# Pairing a minibinder with a strand and helix of an EndoU/RelE-like nuclease domain

This site poses a mixed chemical problem. An exposed strand offers backbone groups for hydrogen bonding, the helix beside it presents small nonpolar side chains, and acidic residues ring both. The target is a Phage-Barnase-EndoU-ColicinE5/D-RelE like nuclease 3 domain-containing protein from Coriobacteriia.

Target sequence: MNRSYACDMAERYPESDVLVGAAESVWNGSDARINISIDVSSKLVNHMSDYLPEALLSVFITDSDIRHIKRKHGSDEEERGQITIVPDDFSCIPRVLNEFDSCEHTDTDKLGNKKFLLKKNIGGTVYLVTVQRGKRKLEIKTMWKENRSGASC

Starting minibinder, 71 residues: MTEEEDARRKPSVDIIARRGIDPKTGKPILKLELHIDKRDENGKFRAQEEFLVIKDLSLTKPIPIQIIKDL

Folding the sequences together gives this model.
């Protein structure tokens, strides 16, 4: 139990339990194919109306995305002022998606899929990168956290 | 091996999480629809199983996520 590293979001966003459970499965070595789709708030839907041809319907994350996060951010982040990502950190995802401080269009790939960086300060900063999929969806591609204690020098 | 071919050789689950209101109690709930495709060791389709899990959002009990952890 490491609630001090993750947002206390399960009580507001019960989808967090599903996301943490899936991340735990991946961290424990599962190779199952997983696709999790969640509802999003009107804040994100309205923000995305400038970028999508139809109203945003859902955000999803796959096992491949979870494995990418584990590979890139699941070890040795603390020396660089970032927090090593553990399964409990996936509990932050619904809050970032629904309550972000900023959501910036950062890139568009050669196929026309737009990328967005979402940020939310939750005792430190949580970053989510999402990519447009089709007319109405975003896929979560990566996540990392920065340690607020880097400012406590 | 392509990513699609690899996915067809492994068990898969699609999870759809939706918020709603229980029509009988008026309380907020979370509905989890799980669609599980079971496959044999060669990736051949064996079965599709569907589960509906409903969480009463007025209660603090955790969602029974063991099926997700056991993937």

The binder's first strand pairs with target Arg33, Asn35 and Ser37, while its second helix lies against the target helix. Each variant is built on the best design so far, the parent, and compared with it. All structures are models, and whether a change helps, harms or preserves binding is computed rather than measured.

## 1. A47P

With A47P, predicted affinity rises sharply. Binder position 47 is in a loop, and neither alanine nor proline keeps contact with the target. Elsewhere, binder Lys10, Asp14 and Arg19 gain packing against target Arg33, Asn35 and Tyr13 respectively, while binder Leu32 eases off target Val18. Proline restricts the backbone, so it may help indirectly by steadying the fold. This variant becomes the parent.

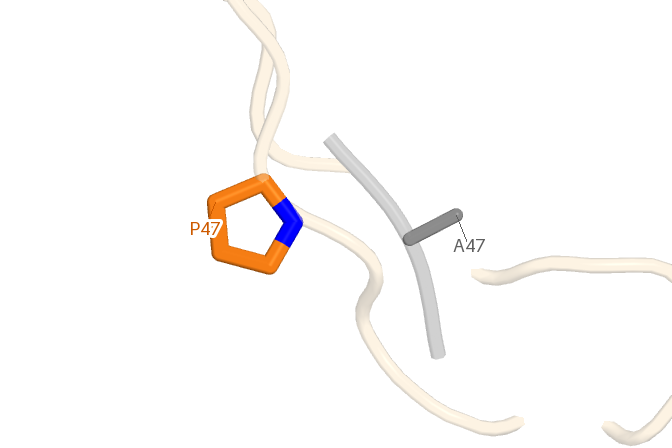
A47P, with no target residue near enough to draw; close-ups show old side chains in gray, new ones in orange and target residues in blue. Only one of the repeated predictions is pictured each time, with dashes for its possible hydrogen bonds; the description keeps to bonds found in a majority of the models.

## 2. P11A + R19L + L71K

The modelled interface deteriorates badly under P11A + R19L + L71K, leaving no reliable binding pose. In the parent, Arg19 on the binder's first strand forms a salt bridge with target Glu15, hydrogen-bonds to target Asp39 and Asn98, and lies against target Tyr13 and Pro14. Leucine has neither its charge nor its side-chain donors. Binder Pro11 makes a backbone hydrogen bond with target Arg33, and binder Leu71 only grazes the surface, but either loop change could share the blame.

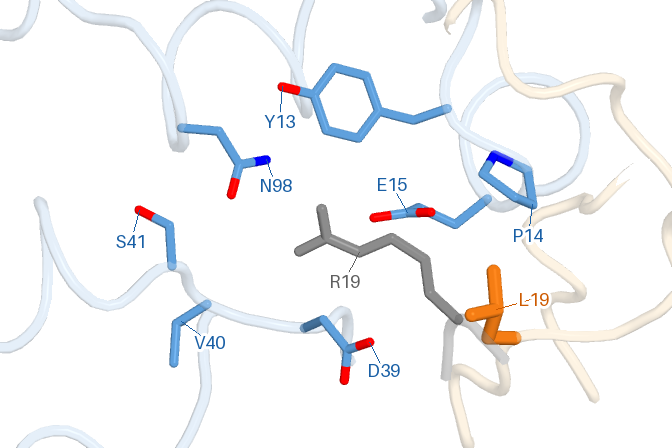
R19L overlaid on the parent's pose, near target Tyr13, Glu15, Asp39 and Asn98.

## 3. K10R + P11L + R19N

The predicted effect of K10R + P11L + R19N is strongly negative. The binder cannot be placed with confidence, so there are no new contacts to read. Arginine could in principle preserve binder Lys10's salt bridge to target Asp31, whereas asparagine is short and neutral, a poor substitute in the bridge to target Glu15. Removing the proline may also loosen the binder's loop.

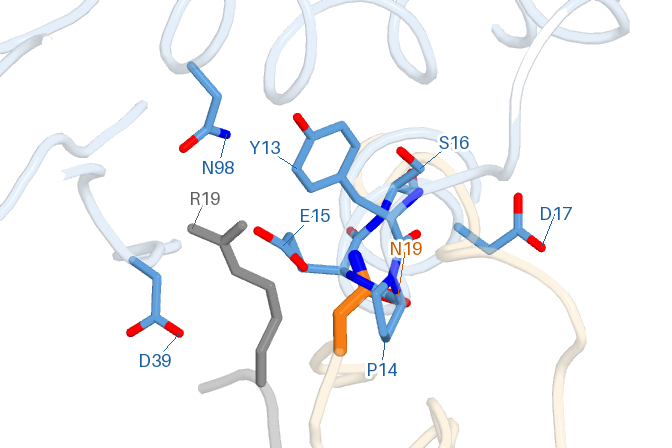
R19N overlaid on the parent's pose, with target Tyr13, Pro14, Glu15 and Asp39.

## 4. D6Y

D6Y makes predicted affinity fall steeply. Neither residue at this position in the binder's first helix holds a target contact, yet the pose shifts. The binder gains packing at target Asp31, Ala32 and Ile36 and loses some at Arg33, Asn35 and Pro14. An indirect effect on the binder's fold is possible, but the contacts do not reveal the cause.

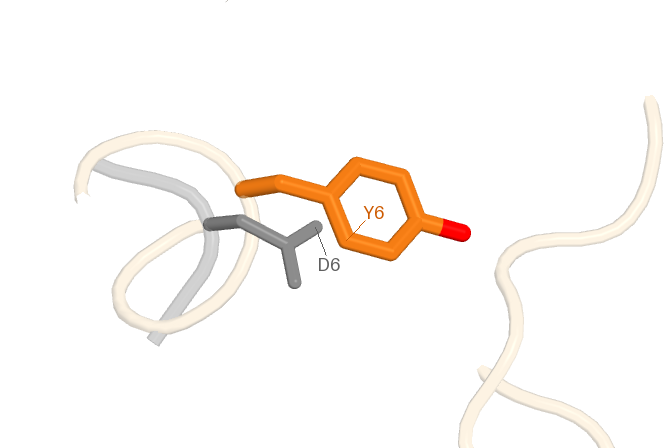
D6Y with the parent overlaid on the new pose and no target residue in drawing range.

## 5. I16R

I16R has a large negative predicted effect. Both side chains, on the binder's first strand, only brush target Ser37. Among the differences farther away, binder Lys61 loses its packing against target Val20 and Gly21. Replacing a strand-favoring, branched residue with a long charged one may disturb how the binder sits, though the local contacts explain little.

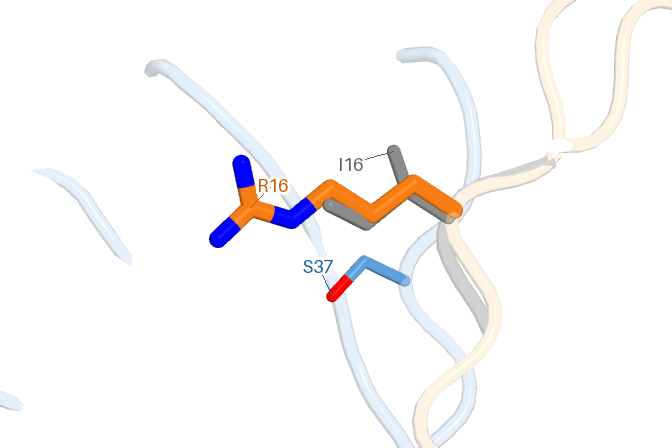
I16R beside target Ser37.

## 6. K10P + R19M + L32F

Predicted affinity falls far below the parent's with K10P + R19M + L32F, and no dependable pose emerges. Proline removes the charge that pairs with target Asp31, and phenylalanine adds bulk where binder Leu32 just reaches target Val18. Methionine resembles arginine's nonpolar stem but cannot form a salt bridge with target Glu15. The three effects cannot be separated here.

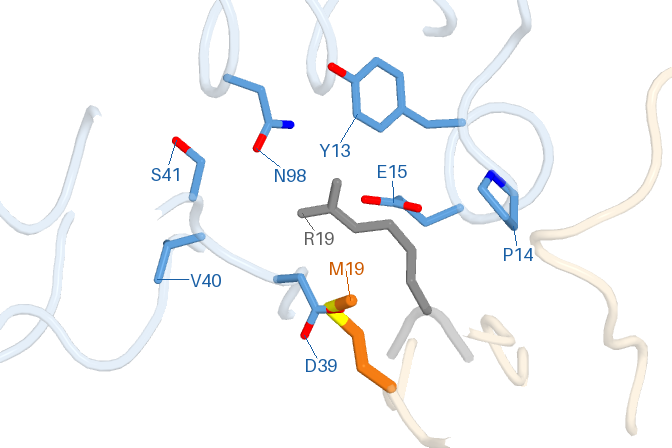
R19M overlaid on the parent's pose, among target Tyr13, Glu15, Asp39 and Asn98.

## 7. R19Q

With R19Q alone, the modelled interface deteriorates severely, again without a credible pose. Glutamine can donate hydrogen bonds, but it is shorter than arginine and uncharged. The likely lesson is that the acidic patch around target Glu15 and Asp39 needs reach and positive charge together. Losing binder Arg19 could therefore suffice to explain variants 2, 3 and 6, although that does not clear their other changes.

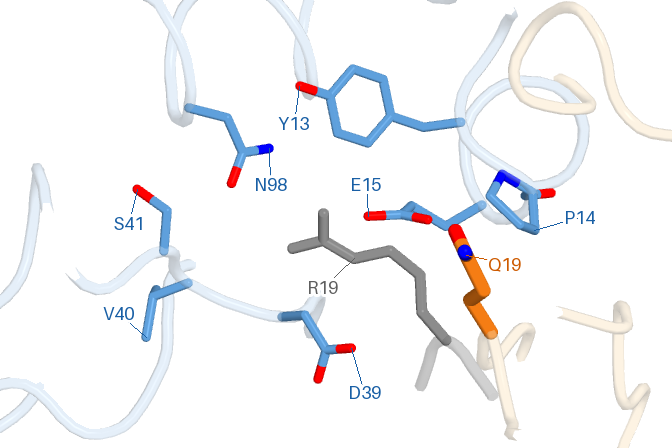
R19Q overlaid on the parent's pose, with target Tyr13, Glu15, Asp39 and Asn98.

## 8. K38R + K61S + Q66L

K38R + K61S + Q66L brings a large fall in predicted affinity. Lys61, on the binder's second helix, stretches across target Asp17, Val20 and Gly21 to form a salt bridge with Glu24. Serine keeps none of these contacts, and the pose moves. Binder positions 38 and 66 have no lasting target contact before or after, which makes K61S the main suspect, though it is not tested alone.

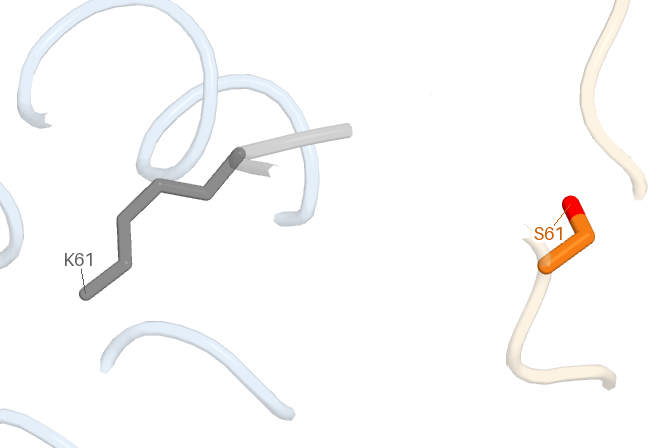
K61S with the parent overlaid on the new pose and no target residue close enough to show.

## 9. R18K + K61Q + I68N

For R18K + K61Q + I68N, the predicted effect is heavily negative. Binder Lys18 still touches target Asp39 but lacks arginine's salt bridge. On the binder's second helix, Gln61 loses the lysine's contacts, and Asn68 gives up isoleucine's packing against target Ala22, Ser25 and Ile34. The pose also shifts. A polar amide probably suits that largely nonpolar patch poorly, but any of these losses could contribute.

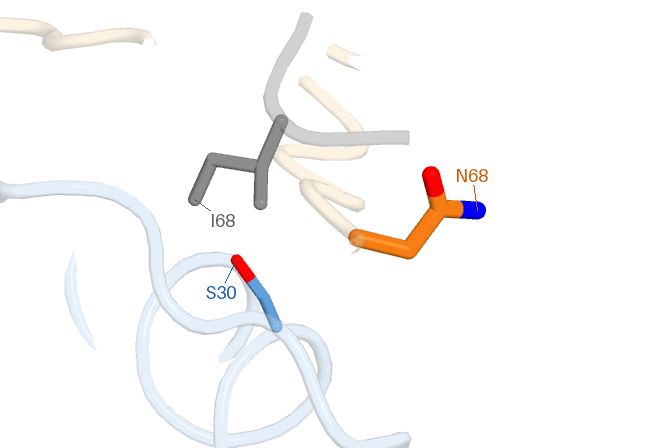
I68N near target Ser30, with the parent overlaid on the new pose.

## 10. I15V

Predicted affinity falls with I15V. Valine preserves the binder strand's backbone hydrogen bonds to target Asn35 and Ser37, but it touches target Ile36 instead of Val18. Being one carbon smaller, it apparently cannot reach across to the target helix, which may leave Val18 too thinly covered in this parent.

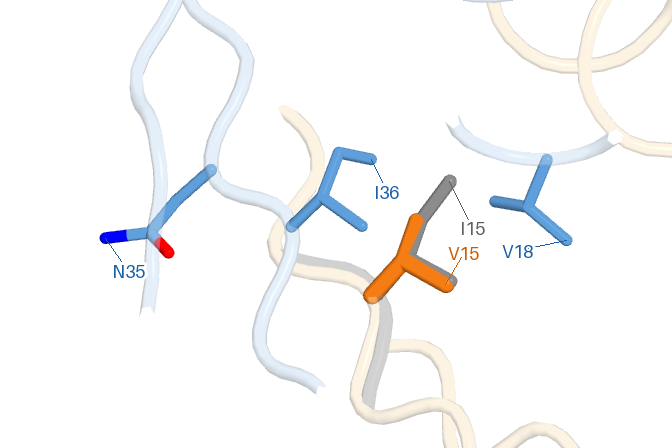
I15V with target Val18, Asn35 and Ile36.

## 11. E33R + P64I + I65V

The modelled interface improves with E33R + P64I + I65V. In the binder's second helix, Ile64 covers target Gly21 as well as the Val18 that proline touches, and Val65 retains contact with target Gly21. Binder Thr60 now meets target Val18 and binder Ile15 meets target Ile36, while binder Asp14 loses packing against target Asn35.

Glycine leaves room on a helix surface that isoleucine could usefully fill, and removing proline may also regularize the binder's helix. The binder's new Arg33, on its second strand, makes no persistent target contact, but the credit belongs to the set. All three changes join A47P in the new parent.

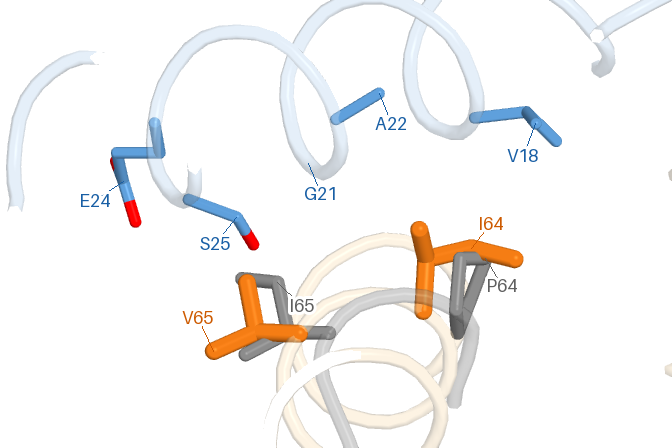
P64I and I65V with target Val18, Gly21, Ala22, Glu24 and Ser25.

## 12. I16H

I16H leaves predicted affinity essentially unchanged. Histidine rests more fully against target Ser37, while binder Arg19 loses its backbone hydrogen bond to target Asp39. Position 16 thus seems not to require a branched side chain, and the earlier result may reflect arginine's charge or length, or the different parent. The change is not kept.

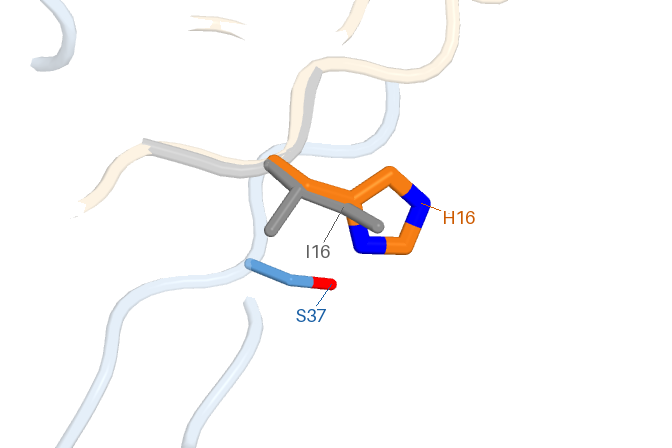
I16H beside target Ser37.

## 13. I29F

The predicted effect of I29F is neutral. On the binder's second strand, either residue only skims target Pro14, so the aromatic ring appears to find nothing more to cover. Binder Arg19 loses some packing against target Glu15, and the parent stays.

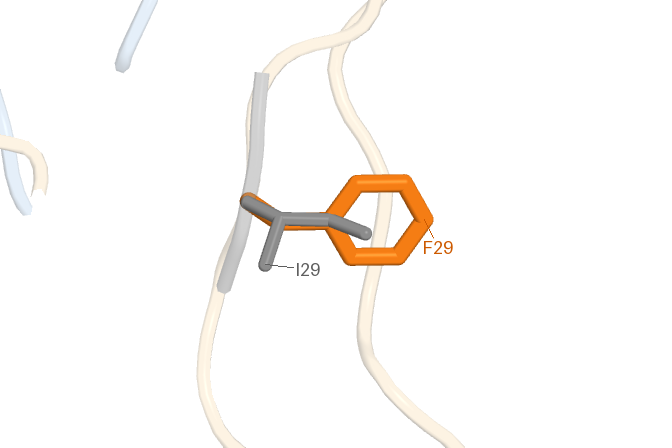
I29F, with no target residue near enough to draw.

## 14. P11R + V13M + I15V

The modelled interface holds about level under P11R + V13M + I15V. Binder Arg11 adds a salt bridge to target Asp31, but binder Met13 loses packing against target Ile34, as binder Val15 does against target Val18 and Ile36. Backbone pairing survives at all three positions. The new charge pair may offset the lost packing, and none of these changes is carried forward.

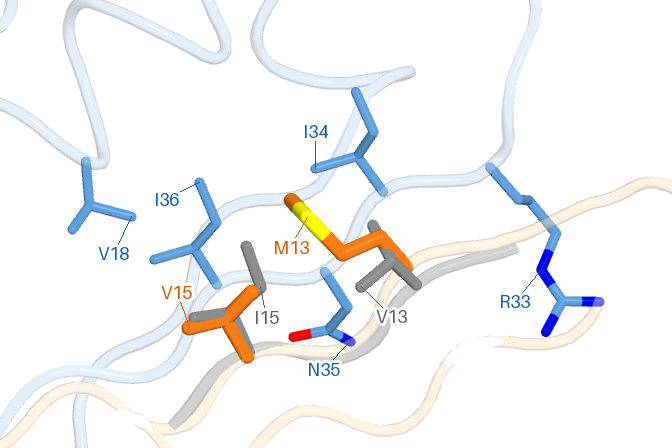
V13M and I15V with target Val18, Arg33, Ile34, Asn35 and Ile36.

## 15. I15V + I16L + R18G

Predicted affinity hardly moves with I15V + I16L + R18G, so the parent is retained. Binder Leu16 brushes target Ser37 as isoleucine does. Glycine removes the salt bridge to target Asp39, and binder Arg19 loses its backbone hydrogen bond there, suggesting that both are dispensable here. Binder Val15 again misses target Val18, which perhaps matters less than in variant 10 now that binder Thr60 and Ile64 cover it.

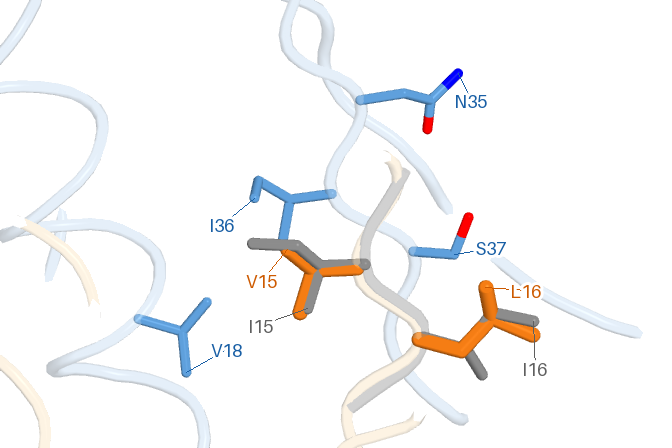
I15V and I16L with target Val18, Asn35, Ile36 and Ser37.

## 16. D14N + Q48E + V65I

D14N + Q48E + V65I has no appreciable predicted effect. Binder Asn14 settles against target Asn35 and binder Ile65 extends to target Glu24, while binder Arg18 loses packing against target Asp39. Position 48, on the binder's third strand, stays out of the interface. These look like minor trades, and they are not adopted.

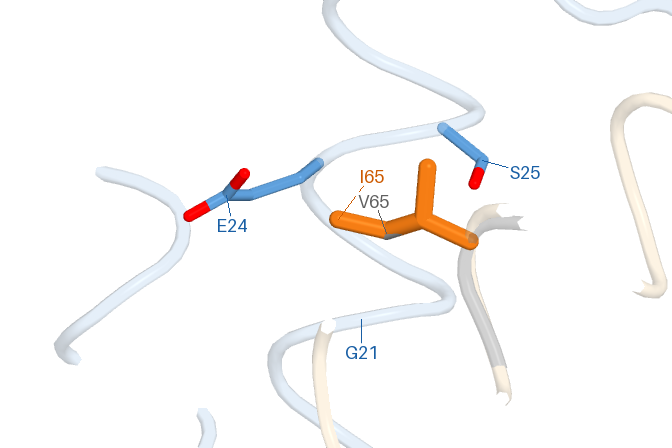
V65I with target Gly21, Glu24 and Ser25.

## The resulting design and what the target wants

The best design is variant 11, carrying E33R + A47P + P64I + I65V, with predicted affinity far above the start and a confidently modelled interface.

Final sequence: MTEEEDARRKPSVDIIARRGIDPKTGKPILKLRLHIDKRDENGKFRPQEEFLVIKDLSLTKPIIVQIIKDL

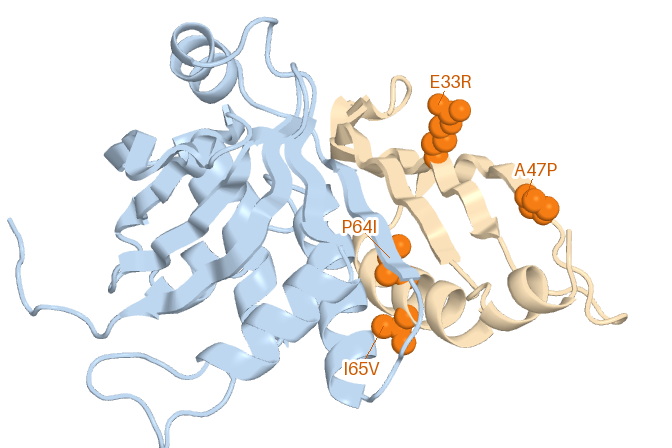
The final complex, with the target in pale blue, the binder in pale orange and side chains that differ from the start as orange spheres.

The predictions favor a binder whose backbone at positions 11, 13, 15 and 17 pairs with target Arg33, Asn35 and Ser37. The clearest side-chain preference is binder Arg19, long and positively charged, against target Glu15 and its neighbors.

Along the target helix, they favor nonpolar cover for Val18, Gly21 and Ala22, supplied by binder Ile15, Ile64, Val65 and Ile68, together with binder Lys61 reaching target Glu24. The evidence for those binder helix positions comes only from combined changes. Away from the interface, proline is favored at binder position 47.

The models argue against replacing binder Arg19, placing arginine at 16 or tyrosine at 6, and probably against neutral polar residues at 61 and 68. They also disfavor shortening binder Ile15 unless other contacts appear to compensate.